# Minibinder variants against an SIS domain-containing protein

The target is an SIS domain-containing protein from Actinomycetes.

Target sequence: MDRTPSASSGTADPAPAGGPGALMRSEIAEQPGRWSDLLTTGHDALEQASALLRDARPELIVLAARGSSDHAAQYAQYLVHHRLGIPAMLATPSSISQDAGHLTYPRAVMVAVSQSGQSPDLLATVEDARAGGVPVIAVSNDASSALAGLADVHVDVGAGPERSVAATKTYTGEVLALRQLVMGASGGPELDVDGLLASARAVLAAMDEQAVAAAAALDRADRVLVVGRGLSMGSAKEGALKLMETCALAASGWSAADATHGPLGQVVEGTTVLALTAGARSRDSVLELARAAAAQGGRVVTVLDDARLDGVDDGWARGVLPRPADDLAPLLEILPIQRVALELALRRGLDPDHPRGLRKVTLTR

Starting binder: NDLYDIMKDVLETSGLMDNVPPESEEEVDERLKELASPDGEVDLGEIFEQAEKFDIDAEEFLELFLNEVAAARRAARRQ

Predicted complex (target, then binder):
Amino acid sequence: MDRTPSASSGTADPAPAGGPGALMRSEIAEQPGRWSDLLTTGHDALEQASALLRDARPELIVLAARGSSDHAAQYAQYLVHHRLGIPAMLATPSSISQDAGHLTYPRAVMVAVSQSGQSPDLLATVEDARAGGVPVIAVSNDASSALAGLADVHVDVGAGPERSVAATKTYTGEVLALRQLVMGASGGPELDVDGLLASARAVLAAMDEQAVAAAAALDRADRVLVVGRGLSMGSAKEGALKLMETCALAASGWSAADATHGPLGQVVEGTTVLALTAGARSRDSVLELARAAAAQGGRVVTVLDDARLDGVDDGWARGVLPRPADDLAPLLEILPIQRVALELALRRGLDPDHPRGLRKVTLTR
Amino acid sequence: NDLYDIMKDVLETSGLMDNVPPESEEEVDERLKELASPDGEVDLGEIFEQAEKFDIDAEEFLELFLNEVAAARRAARRQ
Repeated sequence: MDRTPSASSGTADPAPAGGPGALMRSEIAEQPGRWSDLLTTGHDALEQASALLRDARPELIVLAARGSSDHAAQYAQYLVHHRLGIPAMLATPSSISQDAGHLTYPRAVMVAVSQSGQSPDLLATVEDARAGGVPVIAVSNDASSALAGLADVHVDVGAGPERSVAATKTYTGEVLALRQLVMGASGGPELDVDGLLASARAVLAAMDEQAVAAAAALDRADRVLVVGRGLSMGSAKEGALKLMETCALAASGWSAADATHGPLGQVVEGTTVLALTAGARSRDSVLELARAAAAQGGRVVTVLDDARLDGVDDGWARGVLPRPADDLAPLLEILPIQRVALELALRRGLDPDHPRGLRKVTLTR
Repeated sequence: NDLYDIMKDVLETSGLMDNVPPESEEEVDERLKELASPDGEVDLGEIFEQAEKFDIDAEEFLELFLNEVAAARRAARRQ
């Protein structure tokens, strides 16, 4: 059923391994292979989606998503601004389904992003847009879904069944699909597929060596701020979500542009800042916030930076890659966070495949 | 039950209940009591499932809830 990775683990082992976090571990490891599948067997659907977007010549792109798919949509919003130079808005499904009834759009294309393709509010949003003559592209992990049936083009992200509650491979599949759709519509540079896959494998291999120690260090944090900007904003929110839902760790994703009076005012000893510094465009502002947090007693960890930095002692997957292109950094920078979230959950005695809530919420620790 | 009180306070003070119809507020309250076990445990995966049913932003609720719990633990350590 599931295209489980590694024939060697499936053919050489008489009893498949299980145990806490086994689903999440396998699904994280699957990502480079699933990206390859999307880029090869999914190529025609990606091209159809790009062609629809190109031919419509939209004045506005409406991104409709809920939950973790909203983080992929936020990435796409910045990419649309950057590559197509037109507005992109994030739709609020409840506003359409409950309040407005029917929206009149300028010349628009809707891109609906959903893992299952079954959310009633999202479906109502898509139906309303179609009634108004708006072409719809759907990005989901289920070609048989109601959403796929409503769309003019459906892009199946091809992640396969995601059995862990904490989404990993479906999320990055959505990000990659959205990247390819926008880059195809804008005439962007051809993707170096082998380079991307090699980069992802290198990052995962580095985290195989680093994640246990990184989780042990992160376990001391009372609160985690994941800081990005622009194209990495979705990664910041997704990274925080993984820590919250697998480890019950207090976390928030923030833009370096917005952090001066909100989260920076809350940084004390016990706060850890995960600084998303892989993308060149955002790096300096993220580091500026991170250094200010360190000056207030916070701990700073860079994620996927290419260099050692004065005043920043810790880094995950540091120097593993040359600096990735800004639009590819979100696919790569989330991988260390997924791996550390897995190991931290295991360290805390939790099973991230079935994240039970806080076993006991005590006022002392 | 401290977990129930924290969950209820977060929903009430954050405005996350604004989209829940009035006739459903009692059902949300009863569900919160069920999620907050006598041992002070809650199933975070079930919170996400139930939040979708009631159009509560589960990510925002979880963020606020976990930060409130962390603050309570921090206060307890200082005593």

All structures and binding changes described here are computed, and none has been measured.

## 1. V42W and F48D

Replacing loop residue V42 with tryptophan and helix 3 residue F48 with aspartate is predicted to diminish binding. V42 has no steady target contact, and W42 only grazes target L358 and R359. D48 loses the phenylalanine's faint touch on target E245. Binder L44 now meets E245, but binder E41 stops resting against target K360. Either added bulk or added charge could be responsible. The starting design remains the template.

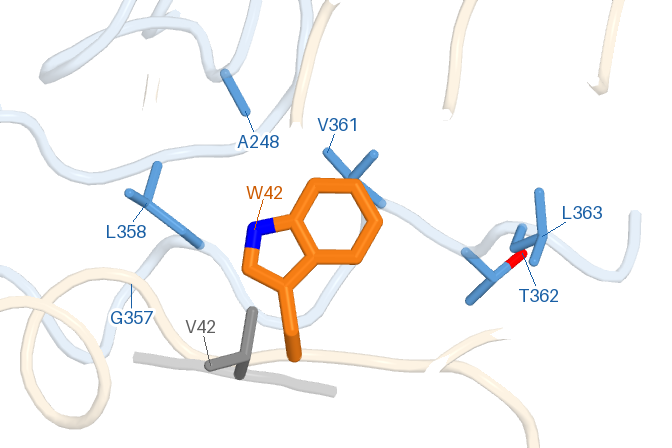
V42W beside target A248, G357, L358 and V361 to L363, with the old side chain gray, the new one orange and target residues blue. Only one of the repeated predictions is pictured each time, with dashes for its possible hydrogen bonds; the text follows the consensus of the predictions, so the two can differ.

## 2. I47M and A76R

With I47M in helix 3 and A76R in helix 4, predicted binding is stronger. Position 47 has no lasting target contact before or after, whereas R76 reaches target L363, which the short alanine does not. Elsewhere, binder D43 gains a hydrogen bond to the target G357 backbone, E49 a salt bridge to target R356, and F65 a contact with target V361. The arginine's reach may help, though its effect is not isolated. This variant becomes the template.

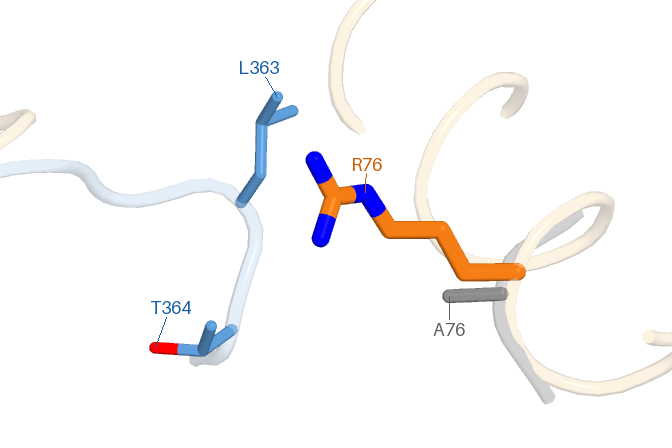
A76R with target L363 and T364.

## 3. D43E, L62M and E68R

Combining D43E in the loop with L62M and E68R in helix 4 gives a better predicted binder. E43 keeps the hydrogen bond to the target G357 backbone, lies against that glycine and also bonds to the target R359 backbone, plausibly thanks to its extra methylene. M62 covers target M244 as leucine does, and position 68 stays out of steady contact. Binder N67 adds a hydrogen bond to target S252. Credit cannot be divided, and all three replacements enter the template.

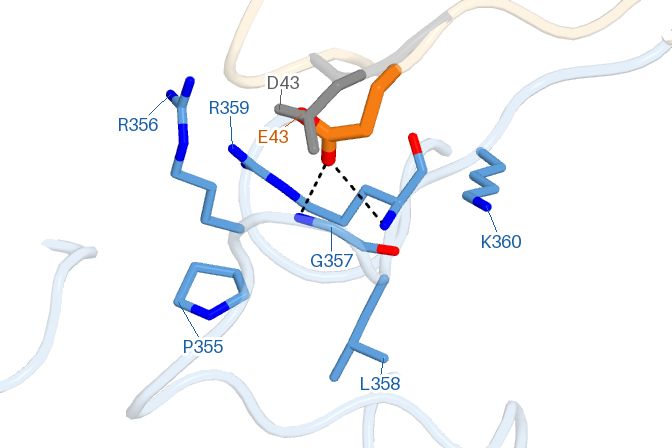
D43E alongside target residues P355 to K360.

## 4. N19D, E41I and N67K

The loop replacements N19D and E41I, together with N67K in helix 4, make predicted binding much weaker. N67 hydrogen-bonds to target R223, S252 and the A251 backbone; K67 loses these bonds and puts a positive charge near R223. I41 still touches target K360 and T362 but cannot keep the salt bridge to K360. Position 19 stays marginal. The binder shifts, and its E43 loses its bonds to the target backbone. Repulsion and lost polar pairing are likely causes, and the template is unchanged.

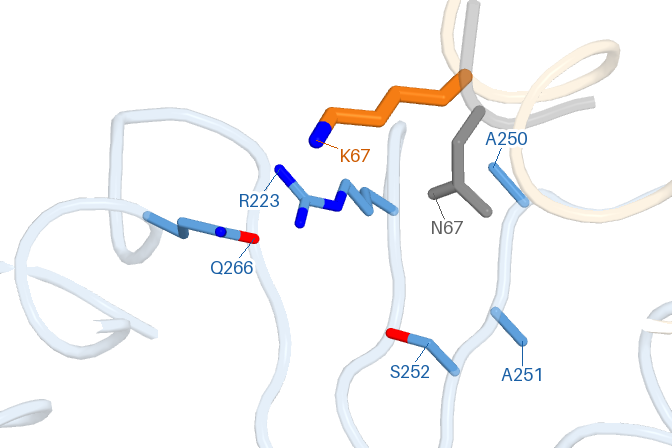
N67K among target R223, A250, A251, S252 and Q266.

## 5. F48M

On its own, F48M in helix 3 is predicted to boost binding. Neither side chain holds a steady target contact, so direct contacts do not explain the gain. Binder M62 newly reaches target E245, which suggests that a flexible hydrophobic residue at 48 may let other side chains settle differently. M48 joins the template.

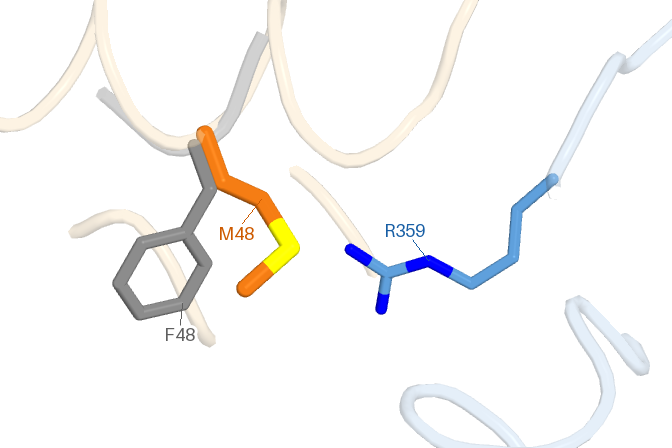
F48M with target R359.

## 6. N67D

Predicted affinity is essentially unchanged by N67D in helix 4. The asparagine's bonds to target R223, S252 and A251 give way to a salt bridge and a backbone hydrogen bond with R223, while binder E63 loses its bond to target S252. The favorable charge pair seems only to offset the lost network. The template keeps N67.

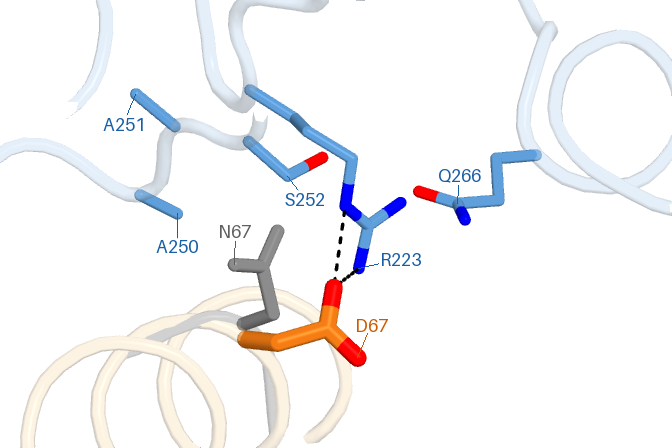
N67D among target R223, A250, A251, S252 and Q266.

## 7. E43D and A71P

Pairing the loop reversion E43D with A71P in helix 4 yields a far poorer predicted binder. In the template, E43 bonds to the backbone of target G357, L358 and R359; the shorter D43 merely brushes target L358 and K360. Position 71 makes no steady target contact, but proline lacks the amide hydrogen a helix needs. Distortion could explain why nearby binder R73 loses its bond to target T362 and R74 its contact with target V268. Both replacements may contribute, and neither is kept.

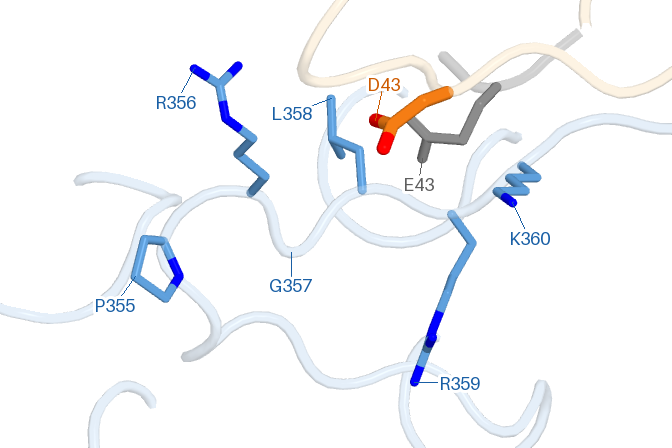
E43D alongside target residues P355 to K360.

## 8. G45A and F65L

With G45A in helix 3 and F65L in helix 4, predicted affinity decreases. Position 45 only trades a glancing contact with target R359 for one with P355. L65 gives up the aromatic ring's contact with target V361, probably for lack of reach. Although binder L44 picks up V361, binder D2 and L3 leave target L363, and E41 no longer lies against target K360. The template stands.

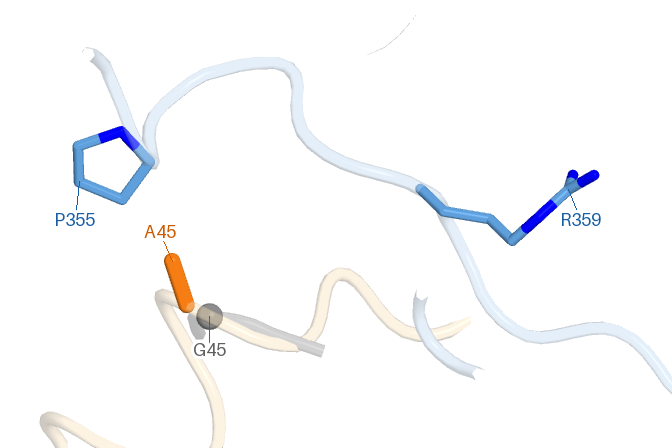
G45A with target P355 and R359.

## 9. M62S and F65V

Two helix 4 replacements, M62S and F65V, are predicted to diminish binding. M62 lies against target M244 and E245, whereas serine hardly reaches M244. V65 loses target V361 and only skims L358. The binder repositions, and its V42 switches backbone pairing from target V361 to L358. The smaller side chains probably underfill this largely hydrophobic patch, and both are discarded.

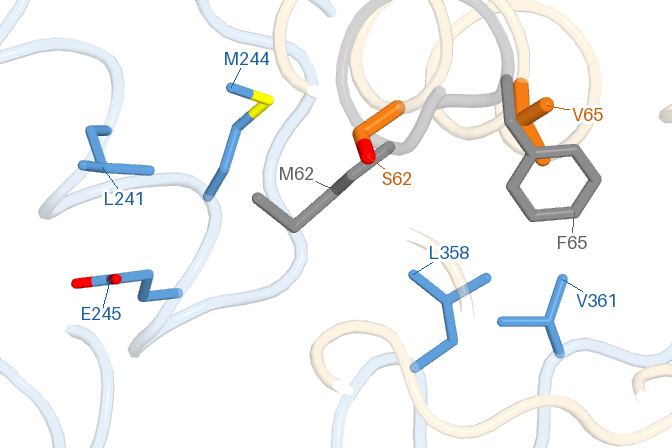
M62S and F65V with target L241, M244, E245, L358 and V361.

## 10. E43W, D55Y and R74N

This variant carries E43W and D55Y in loops and R74N in helix 4, and its predicted binding is far weaker. No reliable bound arrangement emerges, so the new contacts are unknown. In the template, E43 bonds to the target backbone, and R74 forms a salt bridge with target D222 while engaging V268 and the E269 backbone. D55 only grazes target R66 and S94. Losing E43 and R74 is thus a plausible but unproven cause. The template is retained.

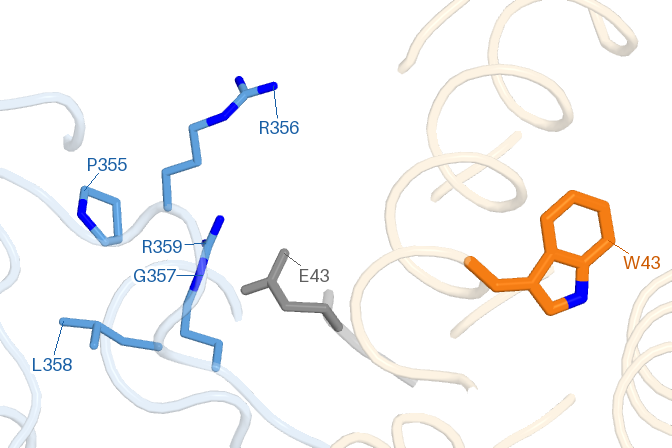
E43W, with the variant laid onto the template's pose, beside target P355 to R359.

## 11. E63I

The single replacement E63I in helix 4 sharply decreases predicted affinity. E63 rests against target M244 and S252 and hydrogen-bonds to the serine. The variant cannot be placed on the target with confidence. Isoleucine is branched and nonpolar, so it presumably cannot serve a site that uses both glutamate's reach and its polar tip. E63 stays.

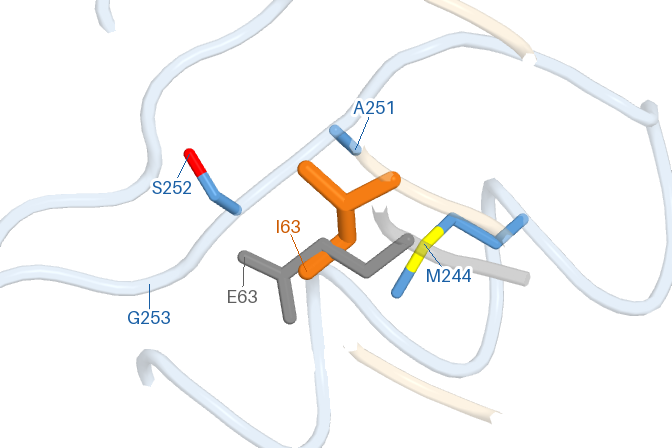
E63I with target M244, A251, S252 and G253.

## 12. I6A

Trimming helix 1 with I6A gives a poorer predicted binder. I6 touches target L363 only lightly, and alanine has no steady target contact. Binder N67 also loses its bond to the target A251 backbone. The direct contact explains little; isoleucine may instead support the binder's own fold. The template keeps I6.

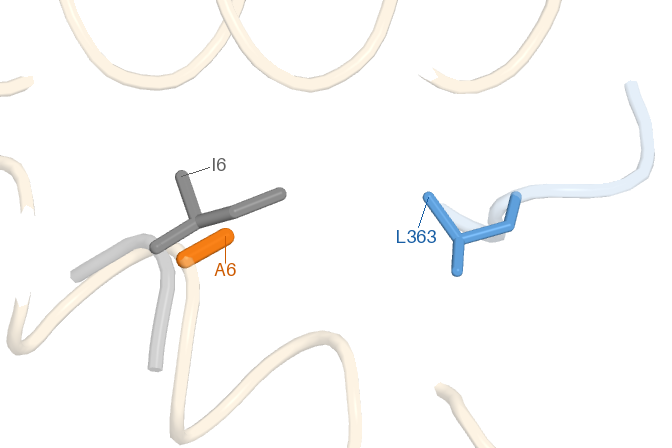
I6A with target L363.

## 13. A70P

A70P, within helix 4, is predicted to diminish binding greatly. Proline sits against target D222 and A250, which alanine only brushes. However, binder E41 loses target T362, and binder E43 loses its hold on target G357. A strained helix probably disturbs the wider fit, outweighing the local gain in contact. The replacement is dropped.

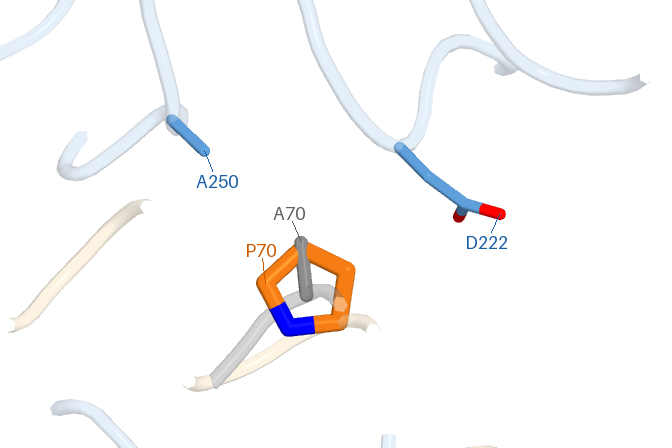
A70P with target D222 and A250.

## 14. E63D

With E63D in helix 4, predicted binding is weaker. The shorter acid leaves target M244 and S252 for a salt bridge with target R223 and a bond to the A251 backbone. Some new packing appears elsewhere, but binder E43 loses its bonds to target L358 and R359, and M62 loses target E245. Keeping the carboxylate appears less costly than isoleucine, yet charge alone does not seem to substitute for length. E63 is retained.

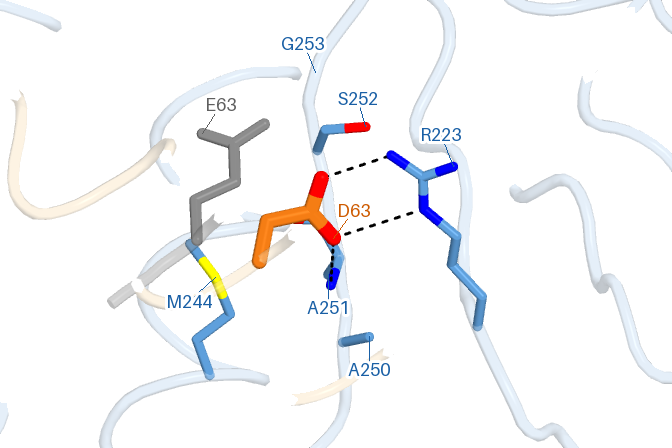
E63D with target R223, M244 and A250 to G253.

## The final design and what the predictions favor

The best design is variant 5, a far better predicted binder than the start, with a confidently modelled interface. It carries D43E, I47M, F48M, L62M, E68R and A76R.

Final binder: NDLYDIMKDVLETSGLMDNVPPESEEEVDERLKELASPDGEVELGEMMEQAEKFDIDAEEFMELFLNRVAAARRARRRQ

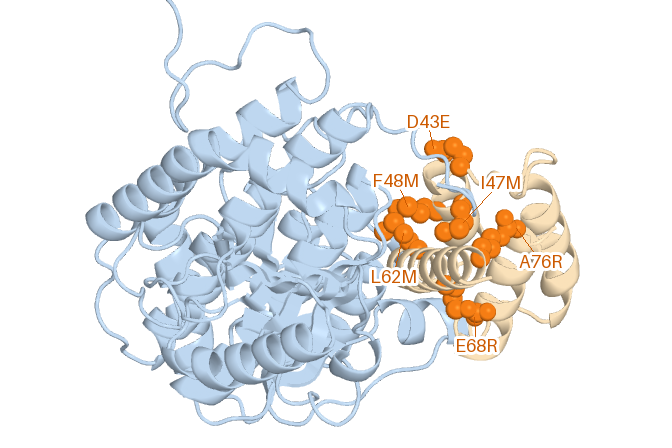
The whole final complex, with the target pale blue, the binder pale orange and side chains that differ from the start as orange spheres.

The predictions favor an unbroken helix 4 with sizeable hydrophobic side chains: binder M62, F65, L66 and V69 together cover target M244, A248, A250 and V361. Beside them, position 63 does best as glutamate reaching target S252, and position 67 accepts asparagine or aspartate opposite target R223. Near the helix end, binder R74 and R77 pair with target D222, while R73 and R76 lie against target L363.

Binder residues 41 to 44 form a second grip along the target loop from G357 to T362. The favored design has glutamate at 41 to pair with target K360, and at 43 to reach the target backbone. Away from steady contact, methionine is preferred to phenylalanine at binder position 48, and isoleucine to alanine at 6.

The predictions argue against proline in helix 4 and against a shorter or nonpolar residue at 63. Less directly, since these replacements come in combinations, they also disfavor positive charge at 67, smaller side chains at 62 and 65, and giving up binder E41, E43 or R74.